Interviewer: The target is a BlaI/MecI/CopY family transcriptional regulator from a Clostridia bacterium.

Target sequence: MNGPNFSDGEWKLMNLLWDENPLTIANMVHALRNDTGWGKATINIMLNRLAEKGAVRIEFDGRAKFFYPIIQRNDAVKQEAKSTLARINTGSLGLLISTMTKESALSDDEINELINILKKGGEDK

Starting minibinder: SKQALRVYFAMVLILFEENNPDIPQSFIEQIEDIMEDMARGAGSDSPAARAARREAEQKKNNLLGQATPDQRRKLKALFKIFETLAAQQ

This is the structural model for those sequences.
């Protein structure tokens, strides 16, 4: 319930940190140059938000700031998944499956088996 | 994206775990490990992505080998969902 709520950009920075830490702001500018092209000021603002959320910490070695992730990737992803599921109407299980598989040619039997493994508990009889 | 895929995998696993109490926590932990390899392997044909897909397949087969017939049926359905999602990347 009290998990992180990251913007798309904040997820990009966290994924950099989970892949390699610590990082400086200059490291992150370089890593995202061909993706977002964000400058230091933008990344600094986002890192401050992440620190306020308890997602990163800062160490200063006297010359540069180094950023570390505080939370683990799996934990953050689970929190986002729980938050997303809480927003989805429970009568939407079929829609969720359809959306997740909409470009696949699944048979009716395959769809029914998927529904069965994801169906809420309940007495069939 | 790989991040969106990870969230979709986690959503599916949460629902799966809630609705299949006969699947032990040790299997859930192995599924989580497989999911990460699948995410790293999705949407790319780099050598690292191909290696991740091979690791995911090996771990999947090992897990299926540990399962009872009923558990194996459920796991195969679960991995079909994951594979379908990964293919959309």

All structures and changes in binding here are computed, not measured.

Step 1 makes p.Met11Glu and p.Thr84Gln in the binder. What do the original residues touch, and what happens?

Designer: Met11 lies against target Ala81, Thr84, Leu85 and Leu96, and binder Thr84 against target Thr101. The pair is predicted to improve binding and becomes the reference. The binder repositions: Glu11 keeps its neighbours except Leu96, Gln84 hydrogen-bonds to target Asp108 and touches Ile111, and binder Tyr8 reaches target Leu118 and Lys119. The new fit may help, but neither substitution can be credited alone.

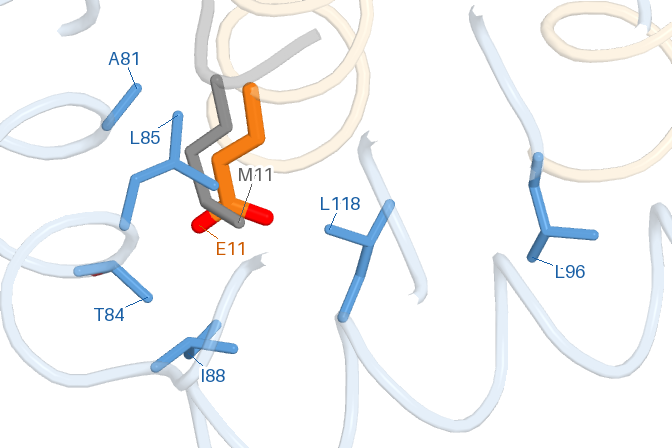
The p.Met11Glu site near target Ala81, Thr84, Leu85 and Leu96, with the old side chain gray, the new one orange and target residues blue. Throughout, dashed lines are the polar contacts of just the one model drawn; the discussion ignores those that don't recur across predictions.

Interviewer: Step 2 combines p.Arg6Tyr, p.Glu11Gln, p.Met38Leu and p.Gln84Thr.

Designer: Arg6 rests against target Val77 and the like-charged Arg73, Glu11 and Gln84 sit as just described, and Met38 has no lasting contact. The predicted loss is large. No reliable placement emerges, so the cause is unclear.

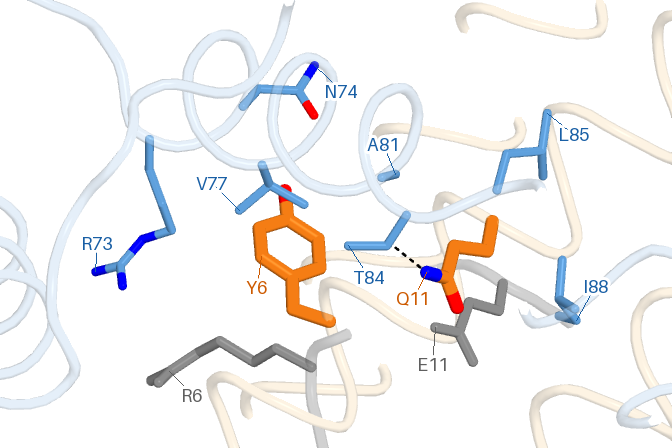
Binder p.Glu11Gln and p.Arg6Tyr, with target Arg73, Val77, Ala81 and Leu85.

Interviewer: What about step 3, p.Arg6Met with p.Lys74Arg?

Designer: Arg6 is still beside target Arg73 and Val77, while Lys74 touches target Thr101. This is a much poorer predicted binder. Arg74 retains Thr101, but Met6 holds only Val77, and the salt bridge from binder Glu36 to target Arg73 disappears. Removing an apparent charge clash may disturb useful contacts around it.

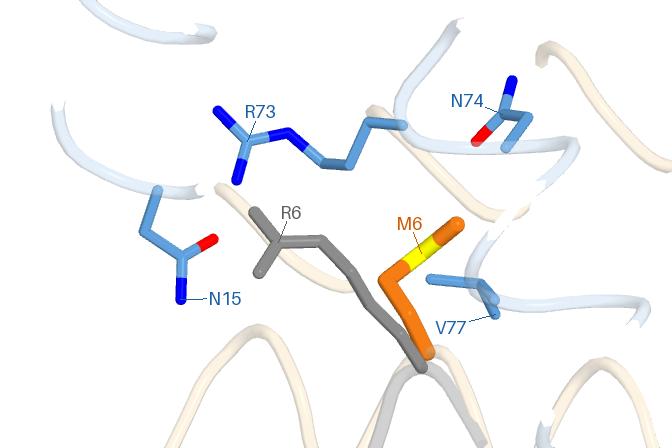
Binder p.Arg6Met, with target Asn15, Arg73 and Val77.

Interviewer: Step 4 is p.Val7Thr alone.

Designer: Val7, in the binder's first helix, contacts target Glu80 and Ala81. The substitution is predicted to impair binding. Threonine keeps the same neighbours, so the contacts offer no explanation, though a hydroxyl may suit this spot less than a methyl.

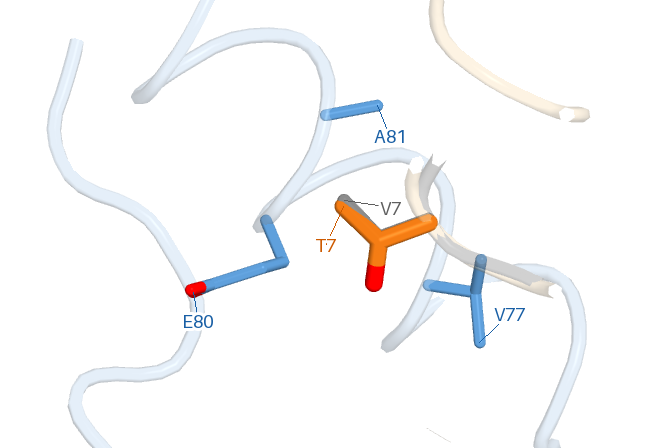
Binder p.Val7Thr, with target Val77, Glu80 and Ala81.

Interviewer: Step 5 brings p.Arg6Phe, p.Glu36Gln, p.Lys80Trp and p.Leu85Asn.

Designer: Arg6 and Glu36 both meet target Arg73. In the binder's fourth helix, Lys80 pairs with target Asp108 and touches Ile111, and Leu85 lies against target Ile115. The variant is predicted to bind far more weakly. Its position is uncertain, so no single change can be blamed.

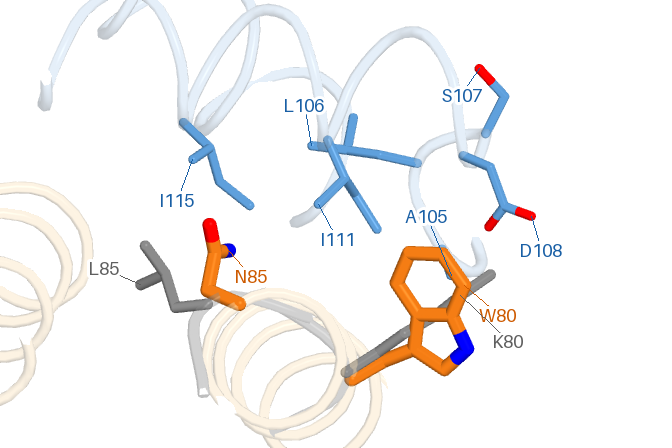
Binder p.Lys80Trp and p.Leu85Asn, overlaid on the reference pose near target Asp108, Ile111 and Ile115.

Interviewer: And step 6, p.Glu36Ala?

Designer: Glu36, in the second helix, forms that salt bridge with target Arg73. The change is predicted to be neutral, and the reference stays. Ala36 makes no lasting contact, while binder Ile81 picks up target Leu106. The bridge seems dispensable, as surface charge pairs often are when water competes for them.

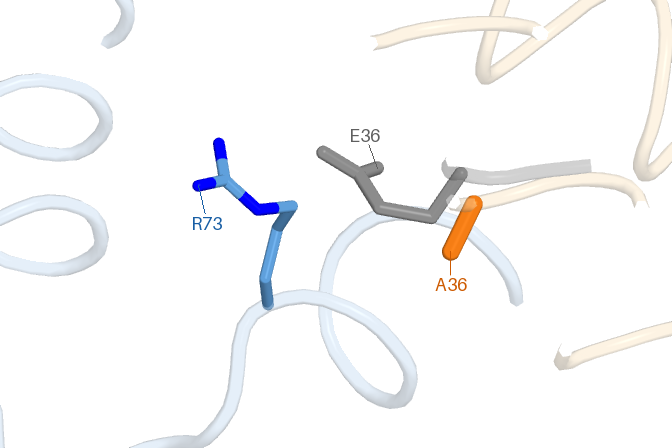
Binder p.Glu36Ala, with target Arg73.

Interviewer: Step 7 tries p.Ala10Met.

Designer: Ala10 only grazes target Val77 and Ala81. Methionine is predicted to be beneficial and is carried forward in the new reference. It nestles against Val77, Lys78 and Ala81 of the target, so its long, flexible, nonpolar side chain probably fills space that alanine leaves empty.

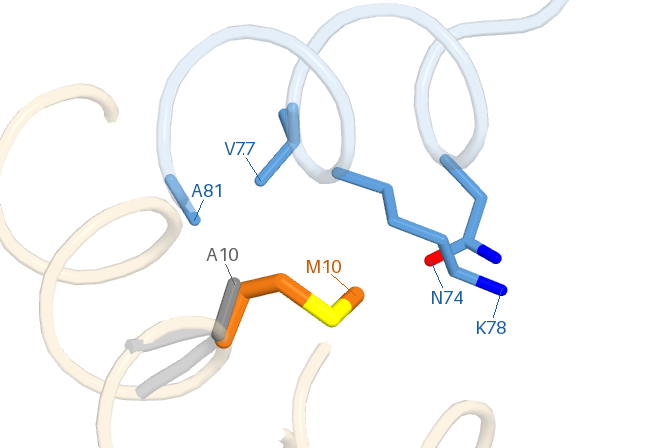
Binder p.Ala10Met, with target Val77, Lys78 and Ala81.

Interviewer: How does step 8 fare, with p.Glu11Leu and p.Arg73Asn?

Designer: Glu11 now touches target Ala81, Thr84, Leu85 and Leu118, and binder Arg73 touches target Glu103. The result is a predicted loss. Leu11 gives up Thr84, Asn73 has no steady partner, and binder Lys80 loses target Asp108 and Ile111. Branched leucine may fit less well despite the largely nonpolar surroundings, though its effect is not isolated.

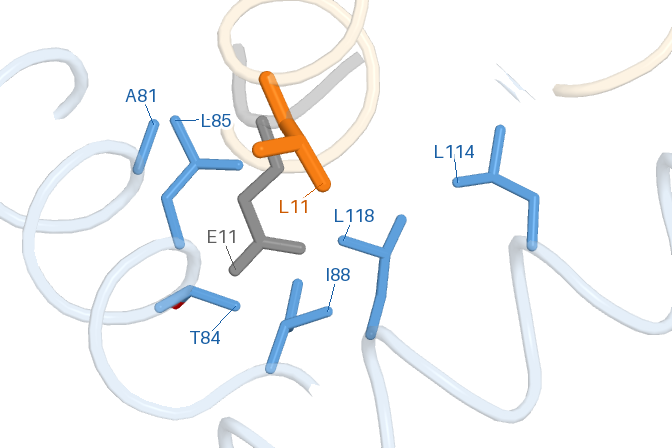
Binder p.Glu11Leu, with target Ala81, Thr84, Leu85 and Leu118.

Interviewer: Step 9 makes p.Glu32Lys, p.Glu36Met, p.Arg40His and p.Leu78Ile.

Designer: Glu32 hydrogen-bonds to target Asn74 and pairs with Lys78. Glu36 and Arg40 form salt bridges with target Arg73 and Asp19 respectively, and binder Leu78 brushes target Met100. The set is predicted to impair binding severely. Lys32 sits near the like-charged Lys78, Met36 touches Asn74, His40 loses contact, and Ile78 skims target Leu114, Ile117 and Leu118. The binder also moves, pulling Tyr8 and Glu11 off target Leu118. Losing the bridges together may matter, but the changes cannot be separated.

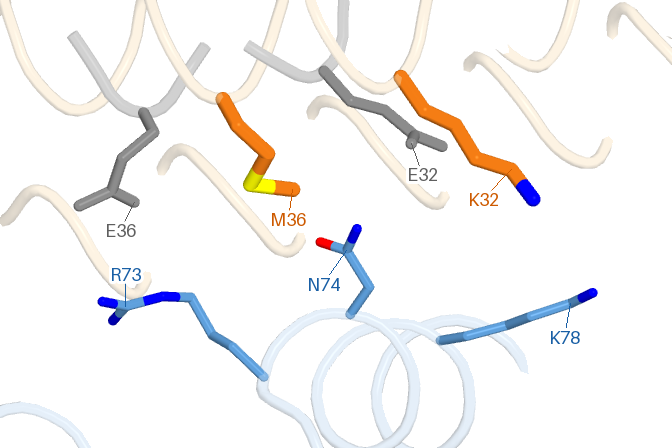
Binder p.Glu32Lys and p.Glu36Met, with target Arg73, Asn74 and Lys78.

Interviewer: Step 10 is p.Leu15Met.

Designer: Leu15 sits among target Leu85, Leu93 and Ile97. With methionine, the design is a far poorer predicted binder. Met15 touches Leu85 and Leu118 instead, the pose moves, and binder Tyr8 and Glu11 lose Leu118. Both residues are hydrophobic, so leucine's branched shape is probably what suits this patch.

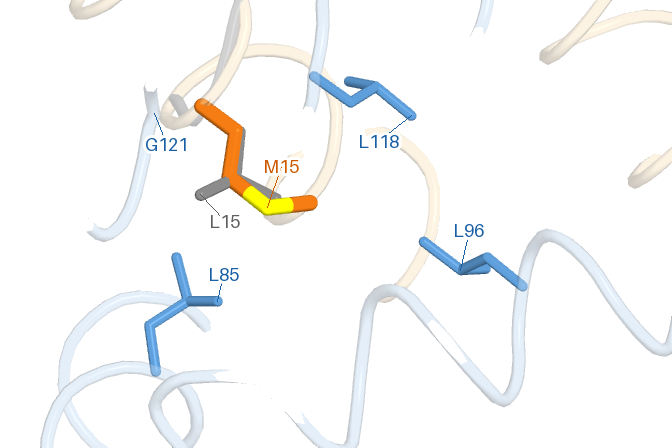
Binder p.Leu15Met near target Leu85, Leu96 and Leu118, with the earlier binder overlaid on the new pose.

Interviewer: What does p.Arg6Gln do in step 11?

Designer: In this reference, Arg6 hydrogen-bonds to target Asn15 as well as touching Arg73 and Val77. Glutamine is predicted to be deleterious. It retains only Val77, which suggests that arginine's reach and hydrogen bonding outweigh any repulsion from target Arg73.

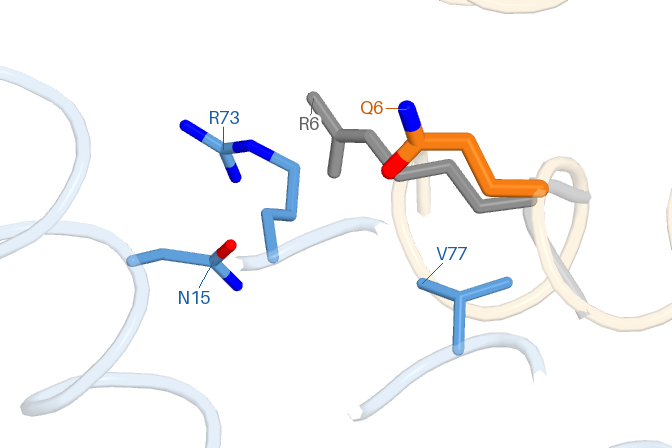
Binder p.Arg6Gln, with target Asn15, Arg73 and Val77.

Interviewer: Step 12 pairs p.Arg6Lys with p.Arg73Glu.

Designer: Arg6 has those same contacts, and binder Arg73 touches target Glu103. There is a large predicted loss. Lys6 stays near the positive target Arg73 without the hydrogen bond or packing, binder Gln3 also loses target Asn15, and Glu73 has no lasting contact. Positive charge alone apparently cannot replace Arg6, although Glu73 may contribute to the loss.

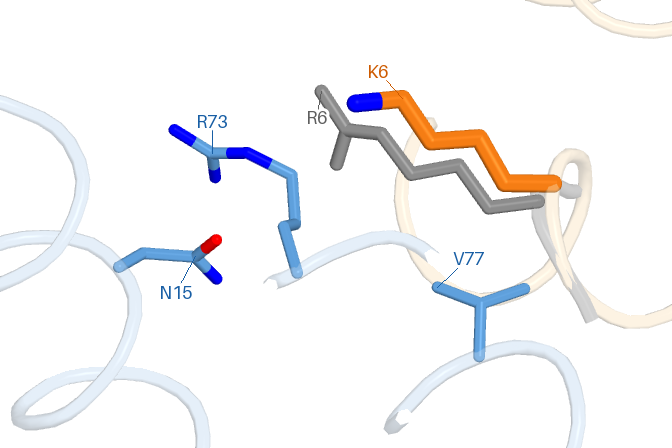
Binder p.Arg6Lys, with target Asn15, Arg73 and Val77.

Interviewer: And p.Arg73Ala with p.Leu78Met, in step 13?

Designer: These fourth-helix residues touch target Glu103 and, lightly, Met100. Predicted binding is essentially unchanged, so the reference stands. Neither replacement holds a contact, and binder Leu15 trades target Leu93 and Ile97 for Leu96 and Met100. Both substituted positions appear peripheral.

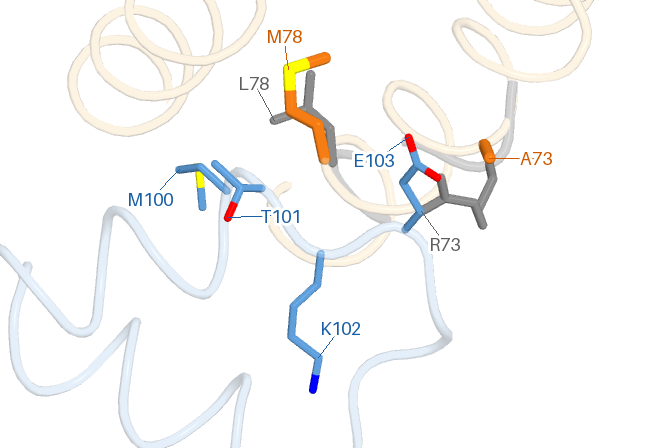
Binder p.Arg73Ala and p.Leu78Met, with target Met100 and Glu103.

Interviewer: Step 14 combines p.Arg6Met, p.Tyr8Arg, p.Lys74His and p.Gln84Phe.

Designer: Arg6 bonds to target Asn15, Tyr8 covers target Leu118 and Lys119, Lys74 grazes target Met100 and Thr101, and Gln84 bonds to target Asp108. This variant is predicted to bind much more weakly. Met6 makes only faint contact, Arg8 loses Lys119, and His74 touches Thr101. Phe84 lies against Asp108 and Ile111 but cannot hydrogen-bond to the aspartate. The missing polar contacts may be partly responsible.

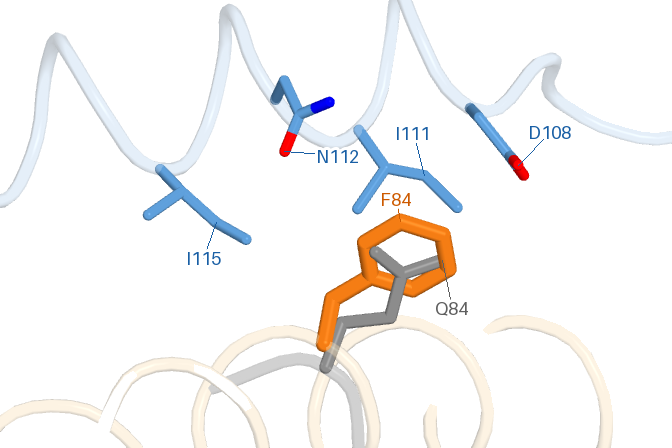
Binder p.Gln84Phe, with target Asp108, Ile111 and Asn112.

Interviewer: Step 15 makes p.Glu32Lys, p.Pro47Ala, p.Gln58Arg and p.Ala77Ser.

Designer: Only Glu32 has steady contacts, with target Asn74 and Lys78. The combination is predicted to bind more tightly and becomes the reference. Lys32 just brushes Asn74, Ser77 skims target Leu106, and Ala47 and Arg58 make no lasting contact. Elsewhere, binder Val12, Ile14 and Leu15 gain target Met100, Lys78 and Leu96 respectively, while some contacts with Ile97 and Met100 go. The benefit may be indirect, and the contacts do not settle it. Lys32 also appears in step 9, so its companions evidently matter.

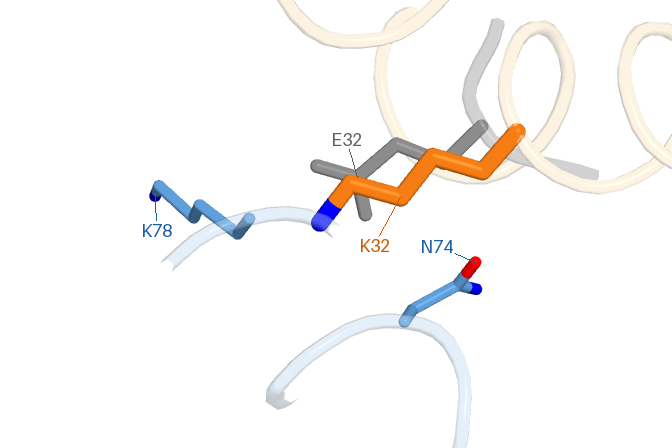
Binder p.Glu32Lys, with target Asn74 and Lys78.

Interviewer: Step 16 is p.Ile14Glu.

Designer: Ile14 rests against target Lys78, Ala81 and Leu85. Glutamate makes a poorer predicted binder. It forms a salt bridge with Lys78 and touches Lys82, but leaves Ala81 and Leu85. The charge pair apparently does not repay the lost hydrophobic packing.

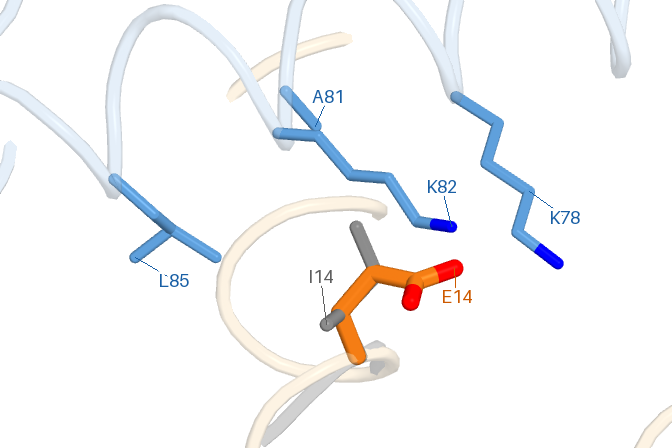
Binder p.Ile14Glu, with target Lys78, Ala81, Lys82 and Leu85.

Interviewer: What about step 17, with p.Met10Phe, p.Leu15Ile, p.Phe16Leu and p.Lys80Gln?

Designer: Met10 contacts target Asn74, Val77, Lys78 and Ala81, and Leu15 contacts target Leu85, Leu93, Leu96 and Met100. Phe16 also meets Met100, while Lys80 bonds to the backbone of target Leu106. The set is predicted to be strongly deleterious. The model finds no dependable arrangement. Reshaping several fitted side chains at once may be too disruptive.

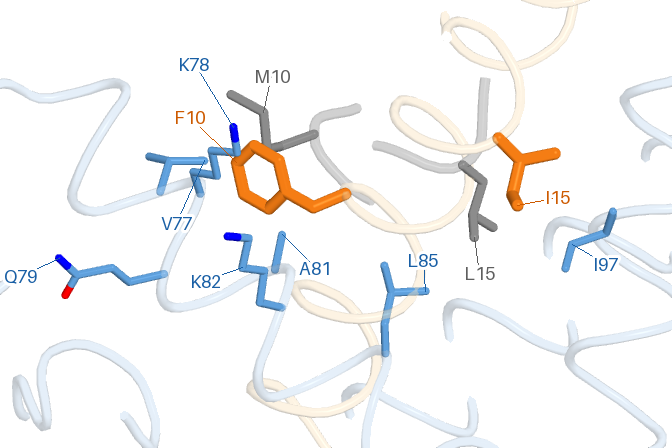
Binder p.Leu15Ile and p.Met10Phe, overlaid on the reference pose near target Val77, Ala81 and Leu85.

Interviewer: Step 18 brings p.Arg6Asn, p.Met10Gln, p.Leu85Tyr and p.Gln88Met.

Designer: Arg6 and Met10 flank target Val77. Binder Leu85 and Gln88 touch target Ile115, and Gln88 also hydrogen-bonds to Asn112 and Lys119. Together the changes give a large predicted loss. The complex is too uncertain to read new contacts from, though the result fits the preference for Arg6 in step 11.

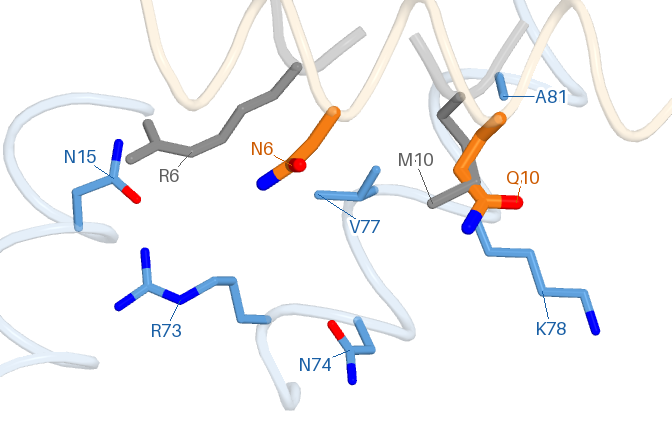
Binder p.Met10Gln and p.Arg6Asn, with target Asn15, Arg73, Val77 and Ala81.

Interviewer: Step 19 pairs p.Gln3Met with p.Glu11Asp.

Designer: Gln3 lies against target Trp11 and bonds to Asn15, while Glu11 touches target Ala81, Thr84, Leu85 and Leu118. The pair is predicted to impair binding. Asp11 keeps those neighbours, and Met3 touches Trp11 and Val77, but neither Met3 nor binder Arg6 bonds to Asn15. That may explain the loss, though the shorter aspartate could share the blame.

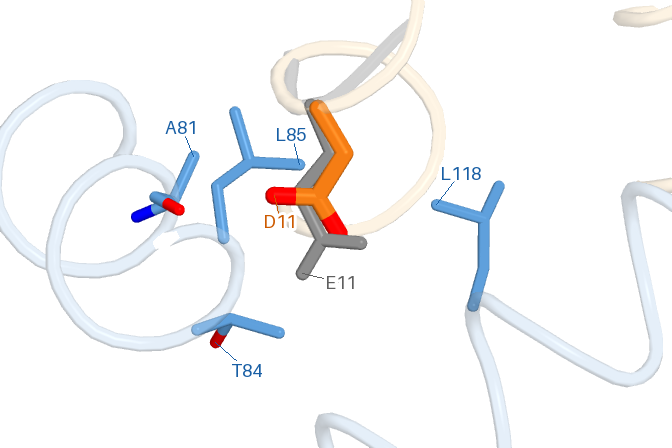
Binder p.Glu11Asp, with target Ala81, Thr84, Leu85 and Leu118.

Interviewer: Which design comes out best?

Designer: The reference from step 15, which carries the substitutions of steps 1, 7 and 15. It is predicted to bind far more tightly than the start, with a confidently modelled interface.

Final sequence: SKQALRVYFMEVLILFEENNPDIPQSFIEQIKDIMEDMARGAGSDSAAARAARREAERKKNNLLGQATPDQRRKLKSLFKIFEQLAAQQ

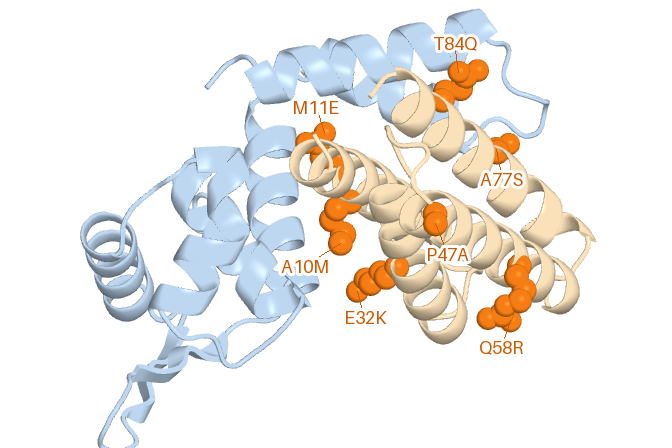
The final complex, with the target pale blue, the binder pale orange and side chains that differ from the start as orange spheres.

Interviewer: What does this target want from a binder?

Designer: The predictions favor a first helix with well-fitted nonpolar side chains: Val7 against target Glu80 and Ala81, Met10 along target Val77 and Lys78, Ile14 against target Ala81 and Leu85, and Leu15 among target Leu85, Leu93, Leu96 and Met100. They also favor Arg6, and probably Gln3, for hydrogen bonding to target Asn15. Glu11 and Gln84 are favored as a pair, with their separate roles unresolved.

In the modelled fourth helix, binder Lys80, Ile81, Gln84 and Leu85 cover target Leu106, Ile111, Leu114 and Ile115, with Gln88 adding hydrogen bonds, though none is tested alone. Binder positions 36, 73 and 78 tolerate at least some change.

The predictions argue against replacing Arg6 to relieve its apparent charge clash, putting polar groups at binder positions 7 or 14, or treating methionine as equivalent to Leu15. Here they tend to reward close packing over salt bridges.